# Designing a minibinder for Mini-ribonuclease 3

How can a small helical protein grip a surface that mixes long, charged side chains with small nonpolar ones and an exposed loop? That is the problem posed by this arginine-rich site on Mini-ribonuclease 3 from Bacillota. Its polar groups are already well served by water, and a binder has to compensate for the water it displaces.

Target sequence: MVERIVNQQEKAYRLPPLTLAYVGDAVWELAVRHYLVENGETQPRRLHRLAVERVRAKSQADRLRQIREELSDQEREVVRRGRNAKSNSIPRSASVADYRASTGIEALLGYLYLADQKERLNEILQLLLQVEETDKQ

Starting binder, 68 residues: QNFKFTKPLIEFGELFVEMANHIVENKMSDEKVLAELKAFVEKLADTEEQEKFFEYLAKKFLEERAKQ

Computed backbone of the complex, before any changes:
């Protein structure tokens, strides 16, 4: 049993970082929508607007920065791999920092999901969902 | 400056180059450049050494930009 768990984690860890981020994007989107519905948002246009705001790269980047100290060394490594993963392009209007930080958190979420670390994934999602943006100038 | 170029620090530098290229390719205004630099260090620097390396890189980037 322990060997099966370690093998599943190792298999997920070896996946390409952009593959992890691809899965993590869906994990985050579902978590955000689930959270909003659980908190009473049932009007489709309002739900969509609030979900879009929360899944934005800037919002994800700000949330990751605030929870960085809660991550294990392995989790930080997954984030780093996601941030450093080469992609085809960054949209002309996008911030490189926001885009790369967002990809890093998505890779972490994808890793936790595919490694079947359900309790840890939920802990991270709760931290991310409850963190308010602090970038007010 | 005397930096120990571990893999994380080298990769951090590569991200900086990507941002610098993005700035040049999109002909960003001085205001946008400063905003990009601020966001970079705040969101991507995990260690004090990376912050110091950022300061070095940003200084060199801005000096080179000013010669244009």
């Amino acid at each position: 049993m322990v060997e099966r768990i370690v093998n599943q984690q190792e298999k997920a860890y070896r996946l390409p970082p952009l593959t992890l981020a691809y899965v993590g994007d869906a994990v985050w989107e579902l978590a955000v929508r689930h959270y909003l519905v659980e908190n009473g948002e049932t009007q489709p246009r309002r739900l969509h607007r609030l979900a879009v705001e929360r899944v934005r790269a800037k919002s994800q980047a700000d949330r990751l920065r605030q929870i960085r100290e809660e991550l294990s060394d392995q989790e930080r490594e997954v984030v780093r791999r996601g941030r450093n993963a080469k992609s085809n392009s960054i949209p002309r209007s996008a911030s490189v920092a926001d885009y790369r930080a967002s990809t890093g958190i998505e890779a972490l979420l994808g890793y936790l999901y595919l490694a079947d670390q359900k309790e840890r994934l939920n802990e991270i999602l709760q931290l991310l969902l409850q963190v308010e943006e602090t970038d007010k100038q | 400056q005397n930096f120990k170029f571990t893999k994380p620090l080298i990769e951090f530098g590569e991200l900086f180059v990507e941002m610098a290229n993005h700035i040049v390719e999109n002909k960003m205004s001085d205001e946008k450049v400063l905003a990009e630099l601020k966001a970079f260090v705040e969101k991507l620097a995990d260690t004090e050494e990376q912050e110091k390396f950022f300061e070095y890189l940003a200084k060199k980037f801005l000096e080179e930009r000013a010669k244009q």

All structures and binding outcomes here come from computational prediction, and none has been measured. Each mutant is made from, and compared with, the best design so far, called the baseline.

## 1. N26→D

Binder N26, in the first helix, lies against target R92 and hydrogen-bonds to it. Does N26→D undermine what the baseline already does well?

Yes, it severely undermines predicted binding, and no reliable bound arrangement emerges. Although aspartate could pair with arginine, it cannot donate a hydrogen bond and costs more to strip of water, which may explain the preference for the amide. N26 stays.

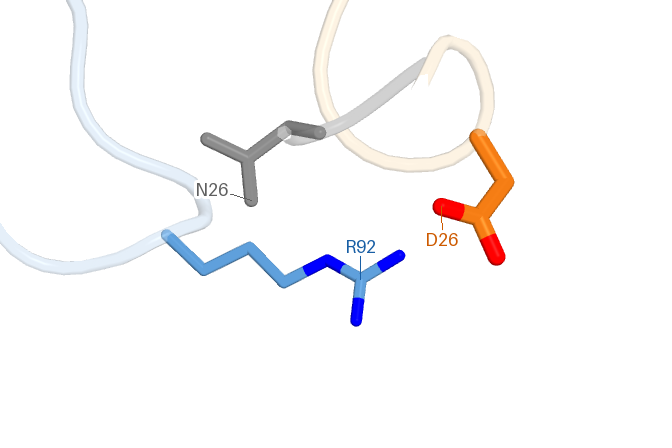
N26→D overlaid on the baseline pose, with the old side chain in gray, the new one in orange and target R92 in blue. The close-ups each come from a single predicted structure, whose polar contacts are dashed; a bond that most other predictions lack is treated as absent in the text.

## 2. E18→P

Binder E18, in the first helix, touches target V96 and forms a salt bridge with R100. Does E18→P gain or lose affinity?

It loses a great deal of predicted affinity and is dropped. The binder cannot be placed with confidence. Proline removes the salt-bridging group and tends to break helices, so both effects may contribute.

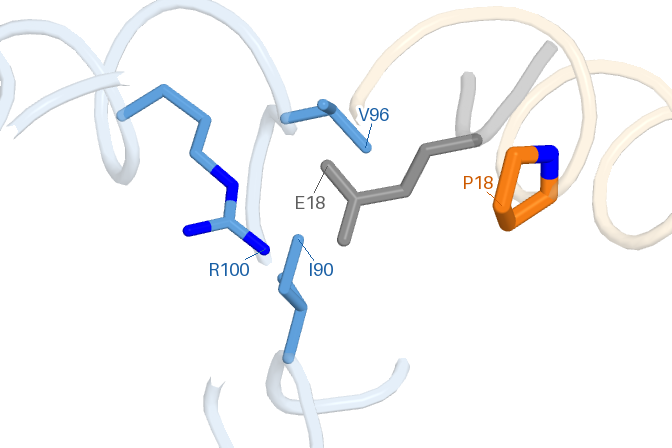
E18→P overlaid on the baseline pose, near target I90, V96 and R100.

## 3. E36→R

Binder E36, in the second helix, rests against target S95 and hydrogen-bonds to the backbone of V96. If the budget covers only mutants that improve binding, does E36→R qualify?

It does not: predicted binding falls sharply, leaving no dependable complex. A backbone NH needs a hydrogen-bond acceptor, and arginine probably fails because it offers donors instead. E36 stays.

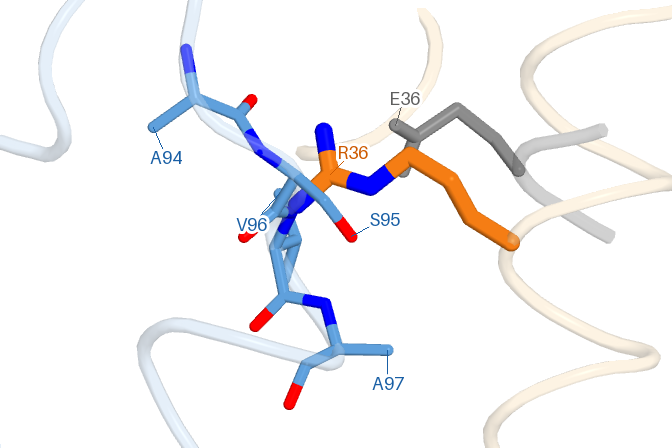
E36→R superimposed on the baseline pose, beside target A94 through A97.

## 4. E36→K

Lysine is slimmer at its tip than arginine. If E36→K replaces the binder glutamate that meets target S95 and V96, does binding suffer?

Yes, predicted binding suffers badly, and the mutant is set aside. Its placement is uncertain, but the likely cause is the same: lysine reverses the charge and cannot accept the backbone hydrogen bond.

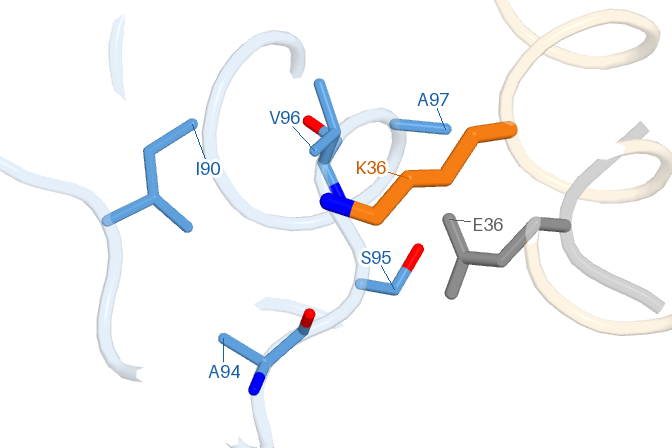
E36→K overlaid on the baseline pose, with target I90 and A94 through A97.

## 5. E36→G

Glycine removes the binder side chain that reaches target S95 and V96 without adding a positive group. Would E36→G disrupt binding?

Yes, modelled binding is heavily disrupted, with no convincing pose, so E36 remains. This suggests that glutamate makes a contribution of its own, although glycine may also loosen the helix.

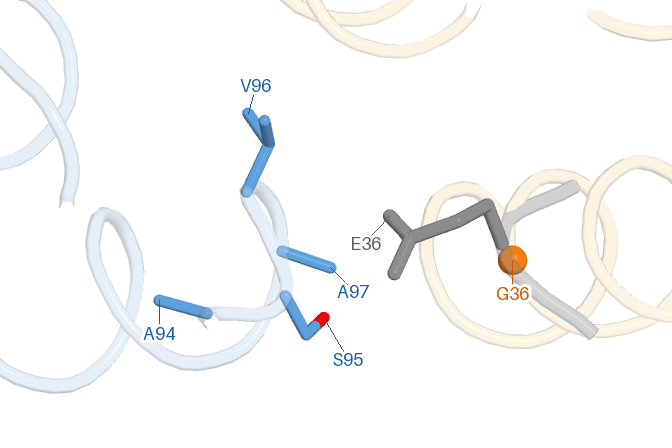
E36→G placed on the baseline pose, next to target A94 through A97.

## 6. H22→L

Binder H22, in the first helix, nestles against target R92 and V96 and hydrogen-bonds to the backbone of A94. Does H22→L undermine the baseline's hold?

Yes, the predicted hold is far weaker, and the bound arrangement is unresolved. Leucine supplies nonpolar bulk, but this target loop seems to need histidine's hydrogen bonding or its flat shape. H22 is retained.

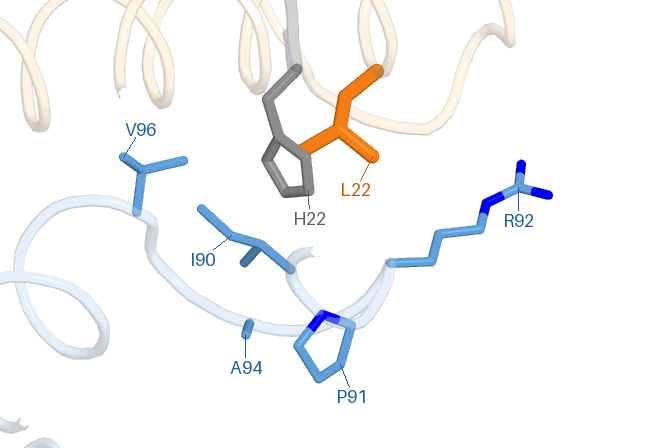
H22→L overlaid on the baseline pose, among target I90, P91, R92, A94 and V96.

## 7. E18→D

Aspartate keeps the charge of binder E18, which contacts target V96 and pairs with R100. Does E18→D gain or lose affinity?

It loses predicted affinity and is not kept. Its contacts cannot be read reliably. Aspartate is one methylene shorter and less suited to helices, so reach and helix stability may matter alongside charge, consistent with the larger loss for proline.

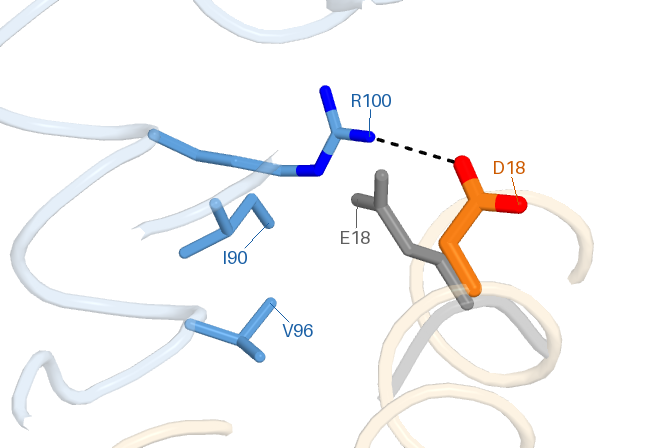
E18→D beside target I90, V96 and R100.

## 8. E36→Q

Glutamine closely matches the shape of binder E36, the partner of target S95 and the V96 backbone. Does E36→Q qualify as an improvement?

No, computed binding drops steeply, and no trustworthy pose remains. Glutamine can still accept a hydrogen bond, so the four replacements together point to a need for the charged carboxylate, a stronger acceptor. The baseline keeps E36.

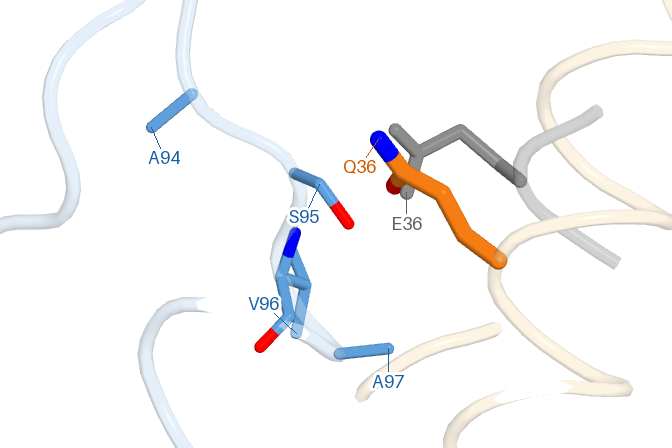
E36→Q superimposed on the baseline pose, near target A94 through A97.

## 9. N26→Q

Binder N26 touches target R92 and hydrogen-bonds to it. If N26→Q moves its amide one methylene farther out, does binding suffer?

Yes, predicted binding suffers, though less than with aspartate, and the docking becomes uncertain. Keeping the amide may soften the loss, while the extra length probably misplaces it. N26 stays.

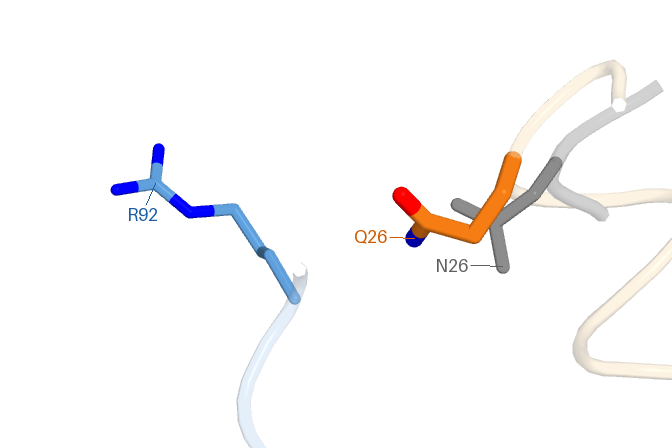
N26→Q next to target R92.

## 10. L44→W

Binder L44, in the second helix, sits against target A97 and A101. Would L44→W disrupt binding?

Yes, the predicted disruption is large, and the change is rejected. With no secure pose to inspect, a reasonable inference is that the broad, rigid indole cannot fit where the binder approaches these small alanines.

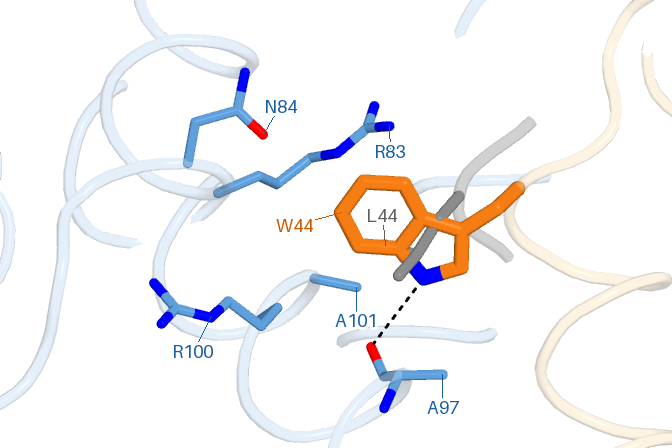
L44→W among target R83, N84, A97, R100 and A101.

## 11. M19→V

Binder M19, in the first helix, makes a nonpolar contact with target V96. Does M19→V undermine the interface?

Yes, modelled binding is much poorer, with no well-defined complex. Valine is also nonpolar, but it may be too short to reach V96, and its branching near the backbone suits a helix less well. M19 stays.

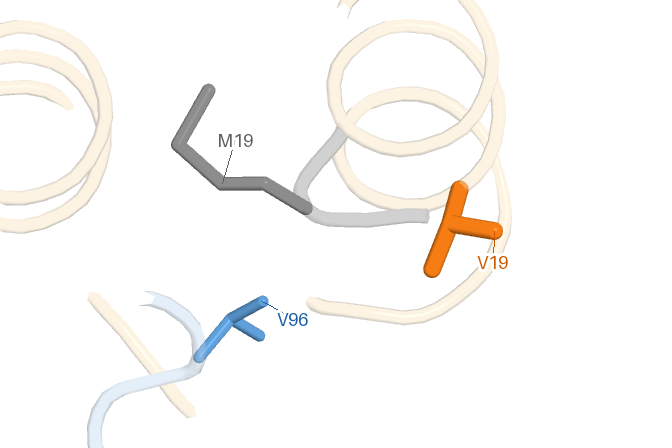
M19→V overlaid on the baseline pose, by target V96.

## 12. A35→E

Binder A35, in the second helix, has no persistent contact with the target. Does A35→E gain or lose affinity?

Neither: predicted affinity is about the same, and the baseline keeps alanine. The glutamate finds no lasting partner either, which suggests that added negative charge does little unless it is positioned to meet the target.

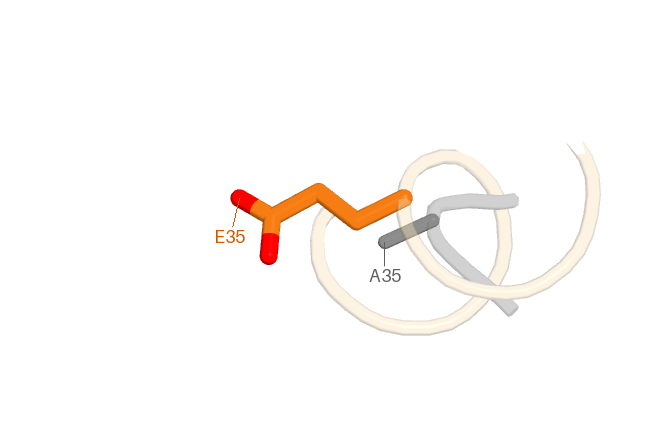
A35→E, with no target residue near enough to be shown.

## 13. F12→Q

Binder F12, in the first helix, makes no consistent target contact. Does F12→Q earn a place on a budget reserved for better binders?

It does not: predicted binding plunges, the pose becomes unreliable, and F12 stays. Interface contacts do not explain this. The ring may support the binder's own fold in a way that polar glutamine cannot.

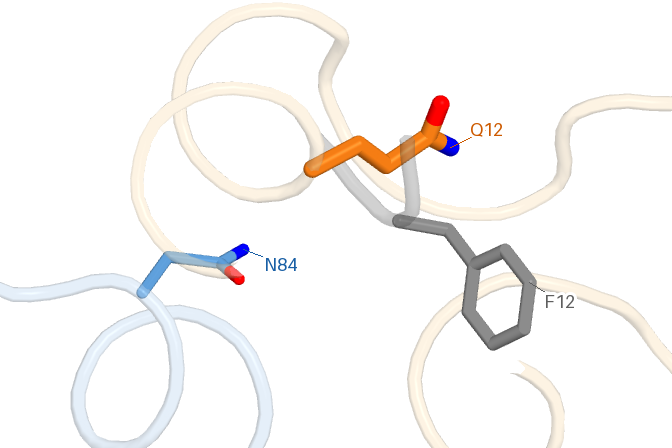
F12→Q placed on the baseline pose, with target N84.

## 14. E11→R

Binder E11, in the first helix, forms a salt bridge with target R80 and both touches and hydrogen-bonds to N84. If E11→R is made, does binding suffer?

Yes, it suffers greatly in the prediction, which settles on no clear pose. The change probably turns attraction to target R80 into repulsion and may also cost the bond to N84. E11 is retained.

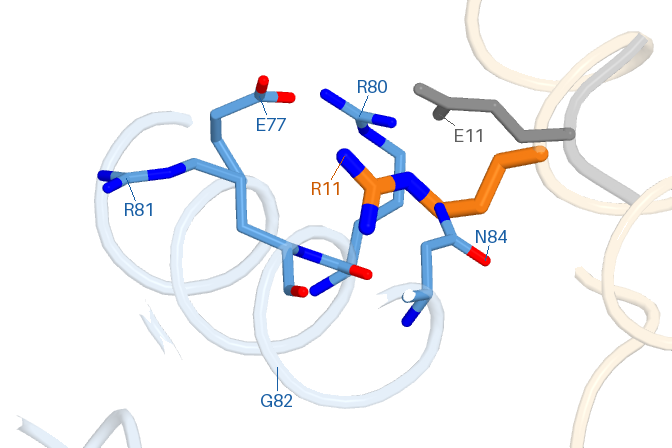
E11→R overlaid on the baseline pose, near target E77, R80, R81 and N84.

## 15. L44→M

Methionine is an unbranched alternative to binder L44, which lies against target A97 and A101. Would L44→M disrupt binding?

No, it greatly enhances predicted binding, and this mutant becomes the baseline. M44 keeps the contact with target A97, gives up A101 and reaches R83 and R100. Its long, flexible chain can plausibly settle along the arginines' hydrocarbon stems without tryptophan's bulk.

Elsewhere, binder L15 now touches target N84, binder E42 forms a salt bridge with target R65, and the backbone of binder K43 hydrogen-bonds to target R83. Binder K7 also no longer sits close to the like charge of target R80. The benefit may therefore come partly from an adjustment of the wider interface.

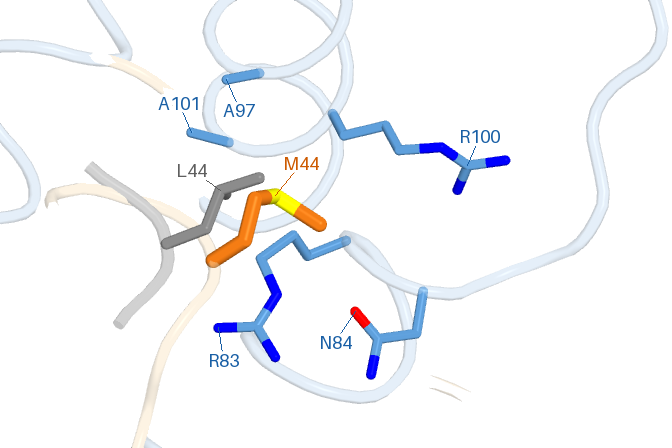
L44→M among target R83, N84, A97, R100 and A101.

## 16. M44→A

Binder M44 now contacts target R83, A97 and R100. Does M44→A undermine what this baseline does well?

Yes, computed binding is far weaker, and the binder's position is in doubt. Alanine suits a helix, so the likelier cause is lost packing: a lone methyl group cannot span those three residues. M44 stays.

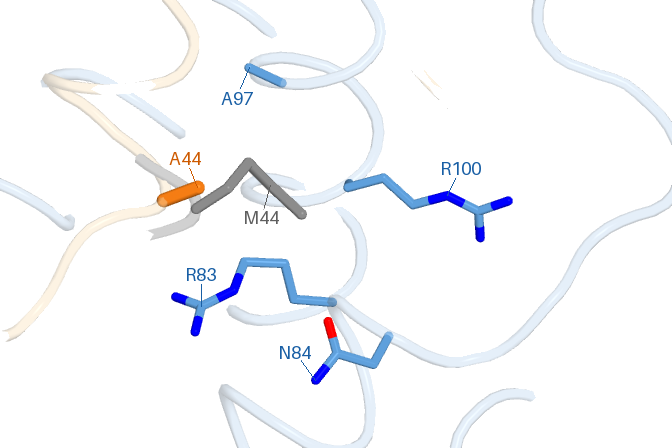
M44→A beside target R83, N84, A97 and R100.

## 17. N26→E

In this baseline, binder N26 lies against target R92 and hydrogen-bonds to both its side chain and its backbone. Does N26→E gain or lose affinity?

It loses much of its predicted affinity, yields no dependable pose and is discarded. Glutamate combines glutamine's extra length with aspartate's inability to donate a hydrogen bond to a backbone carbonyl. All three results suggest that a short, neutral amide fits best, even beside an arginine.

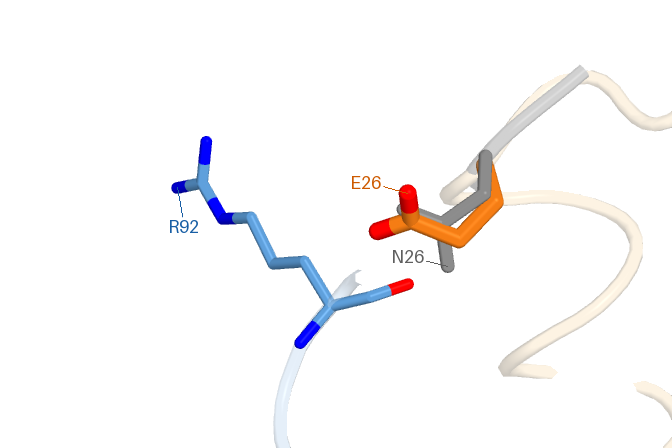
N26→E next to target R92.

## 18. M44→Y

Tyrosine can stack against arginines, and binder M44 touches target R83 and R100 as well as A97. Does M44→Y qualify as an improvement?

No, predicted binding falls a long way, with no credible bound arrangement. As with tryptophan, a rigid ring seems ill suited to this space. Methionine is carried forward.

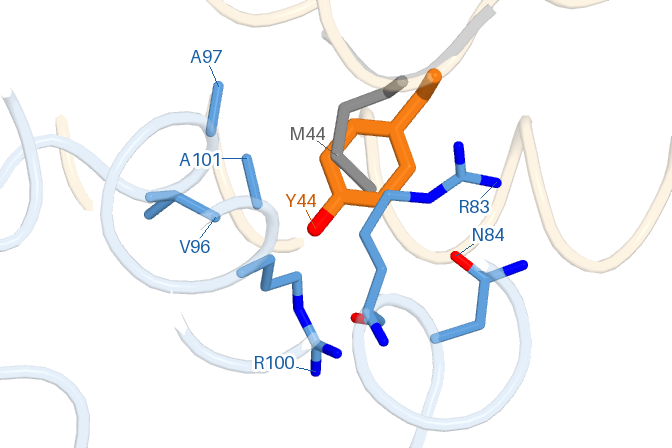
M44→Y overlaid on the baseline pose, with target residues including R83, A97, R100 and A101.

## 19. M28→W

Binder M28 lies in the loop between the first two helices and has no sustained target contact. If M28→W is made, does binding suffer?

No, predicted binding improves, and the mutant becomes the baseline. W28 rests against target A94. Binder H22 gains a contact with target I90 and a hydrogen bond to the P91 backbone, while binder K32 hydrogen-bonds to the backbone of target S93. The large ring probably bridges a gap at the interface edge and helps seat the target loop against these neighbours.

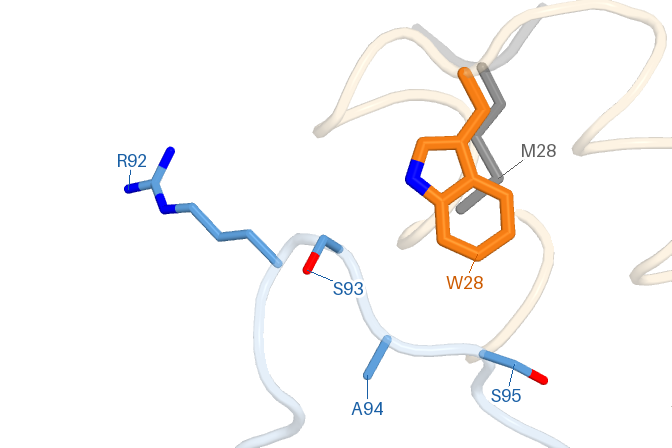
M28→W beside target R92, S93, A94 and S95.

## What this target wants from a binder

The best design overall is L44→M/M28→W. It is predicted to bind far better than the starting design, and its interface is modelled with confidence.

Final sequence: QNFKFTKPLIEFGELFVEMANHIVENKWSDEKVLAELKAFVEKMADTEEQEKFFEYLAKKFLEERAKQ

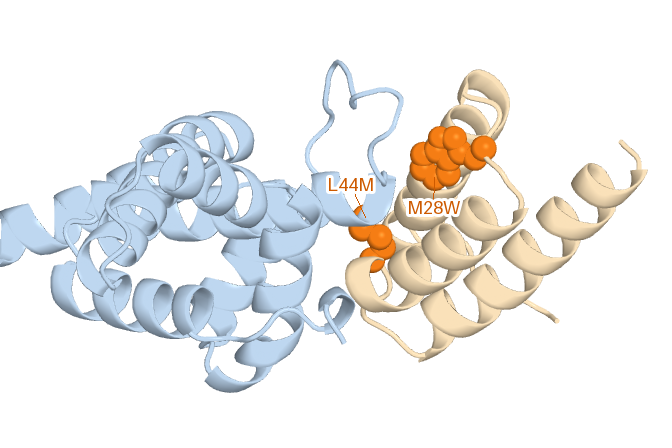
The whole final complex, with the target in pale blue, the binder in pale orange and the side chains from L44→M/M28→W as orange spheres.

Along the target's I90 to A97 stretch, the predictions favor precise hydrogen bonds to the backbone, supplied by binder H22, N26, K32 and E36. The changes tried support a polar ring at 22, a short neutral amide at 26 and a carboxylate at 36. Beside them, long or broad nonpolar side chains add packing, with binder M19 against target V96 and binder W28 against target A94.

On the target's helices, the predictions favor glutamates at binder positions 11 and 18, paired with target R80 and R100, and a flexible methionine at binder position 44, spanning target R83, A97 and R100. Untested positions complete the modelled interface: binder L15 touches target N84 and R100, binder K43 pairs with target D62 and D98, and binder D46 pairs with target R83.

In the binder, the predictions argue against charge reversal at 11 or 36, neutral replacements at 36, proline or a shorter acid at 18, valine at 19, leucine at 22, and aromatic rings or alanine at 44. They also favor keeping F12, despite its lack of a steady target contact. Finally, the target's many arginines do not make every acid useful: one at binder position 35 changes little, and either acid at 26 sharply weakens predicted binding.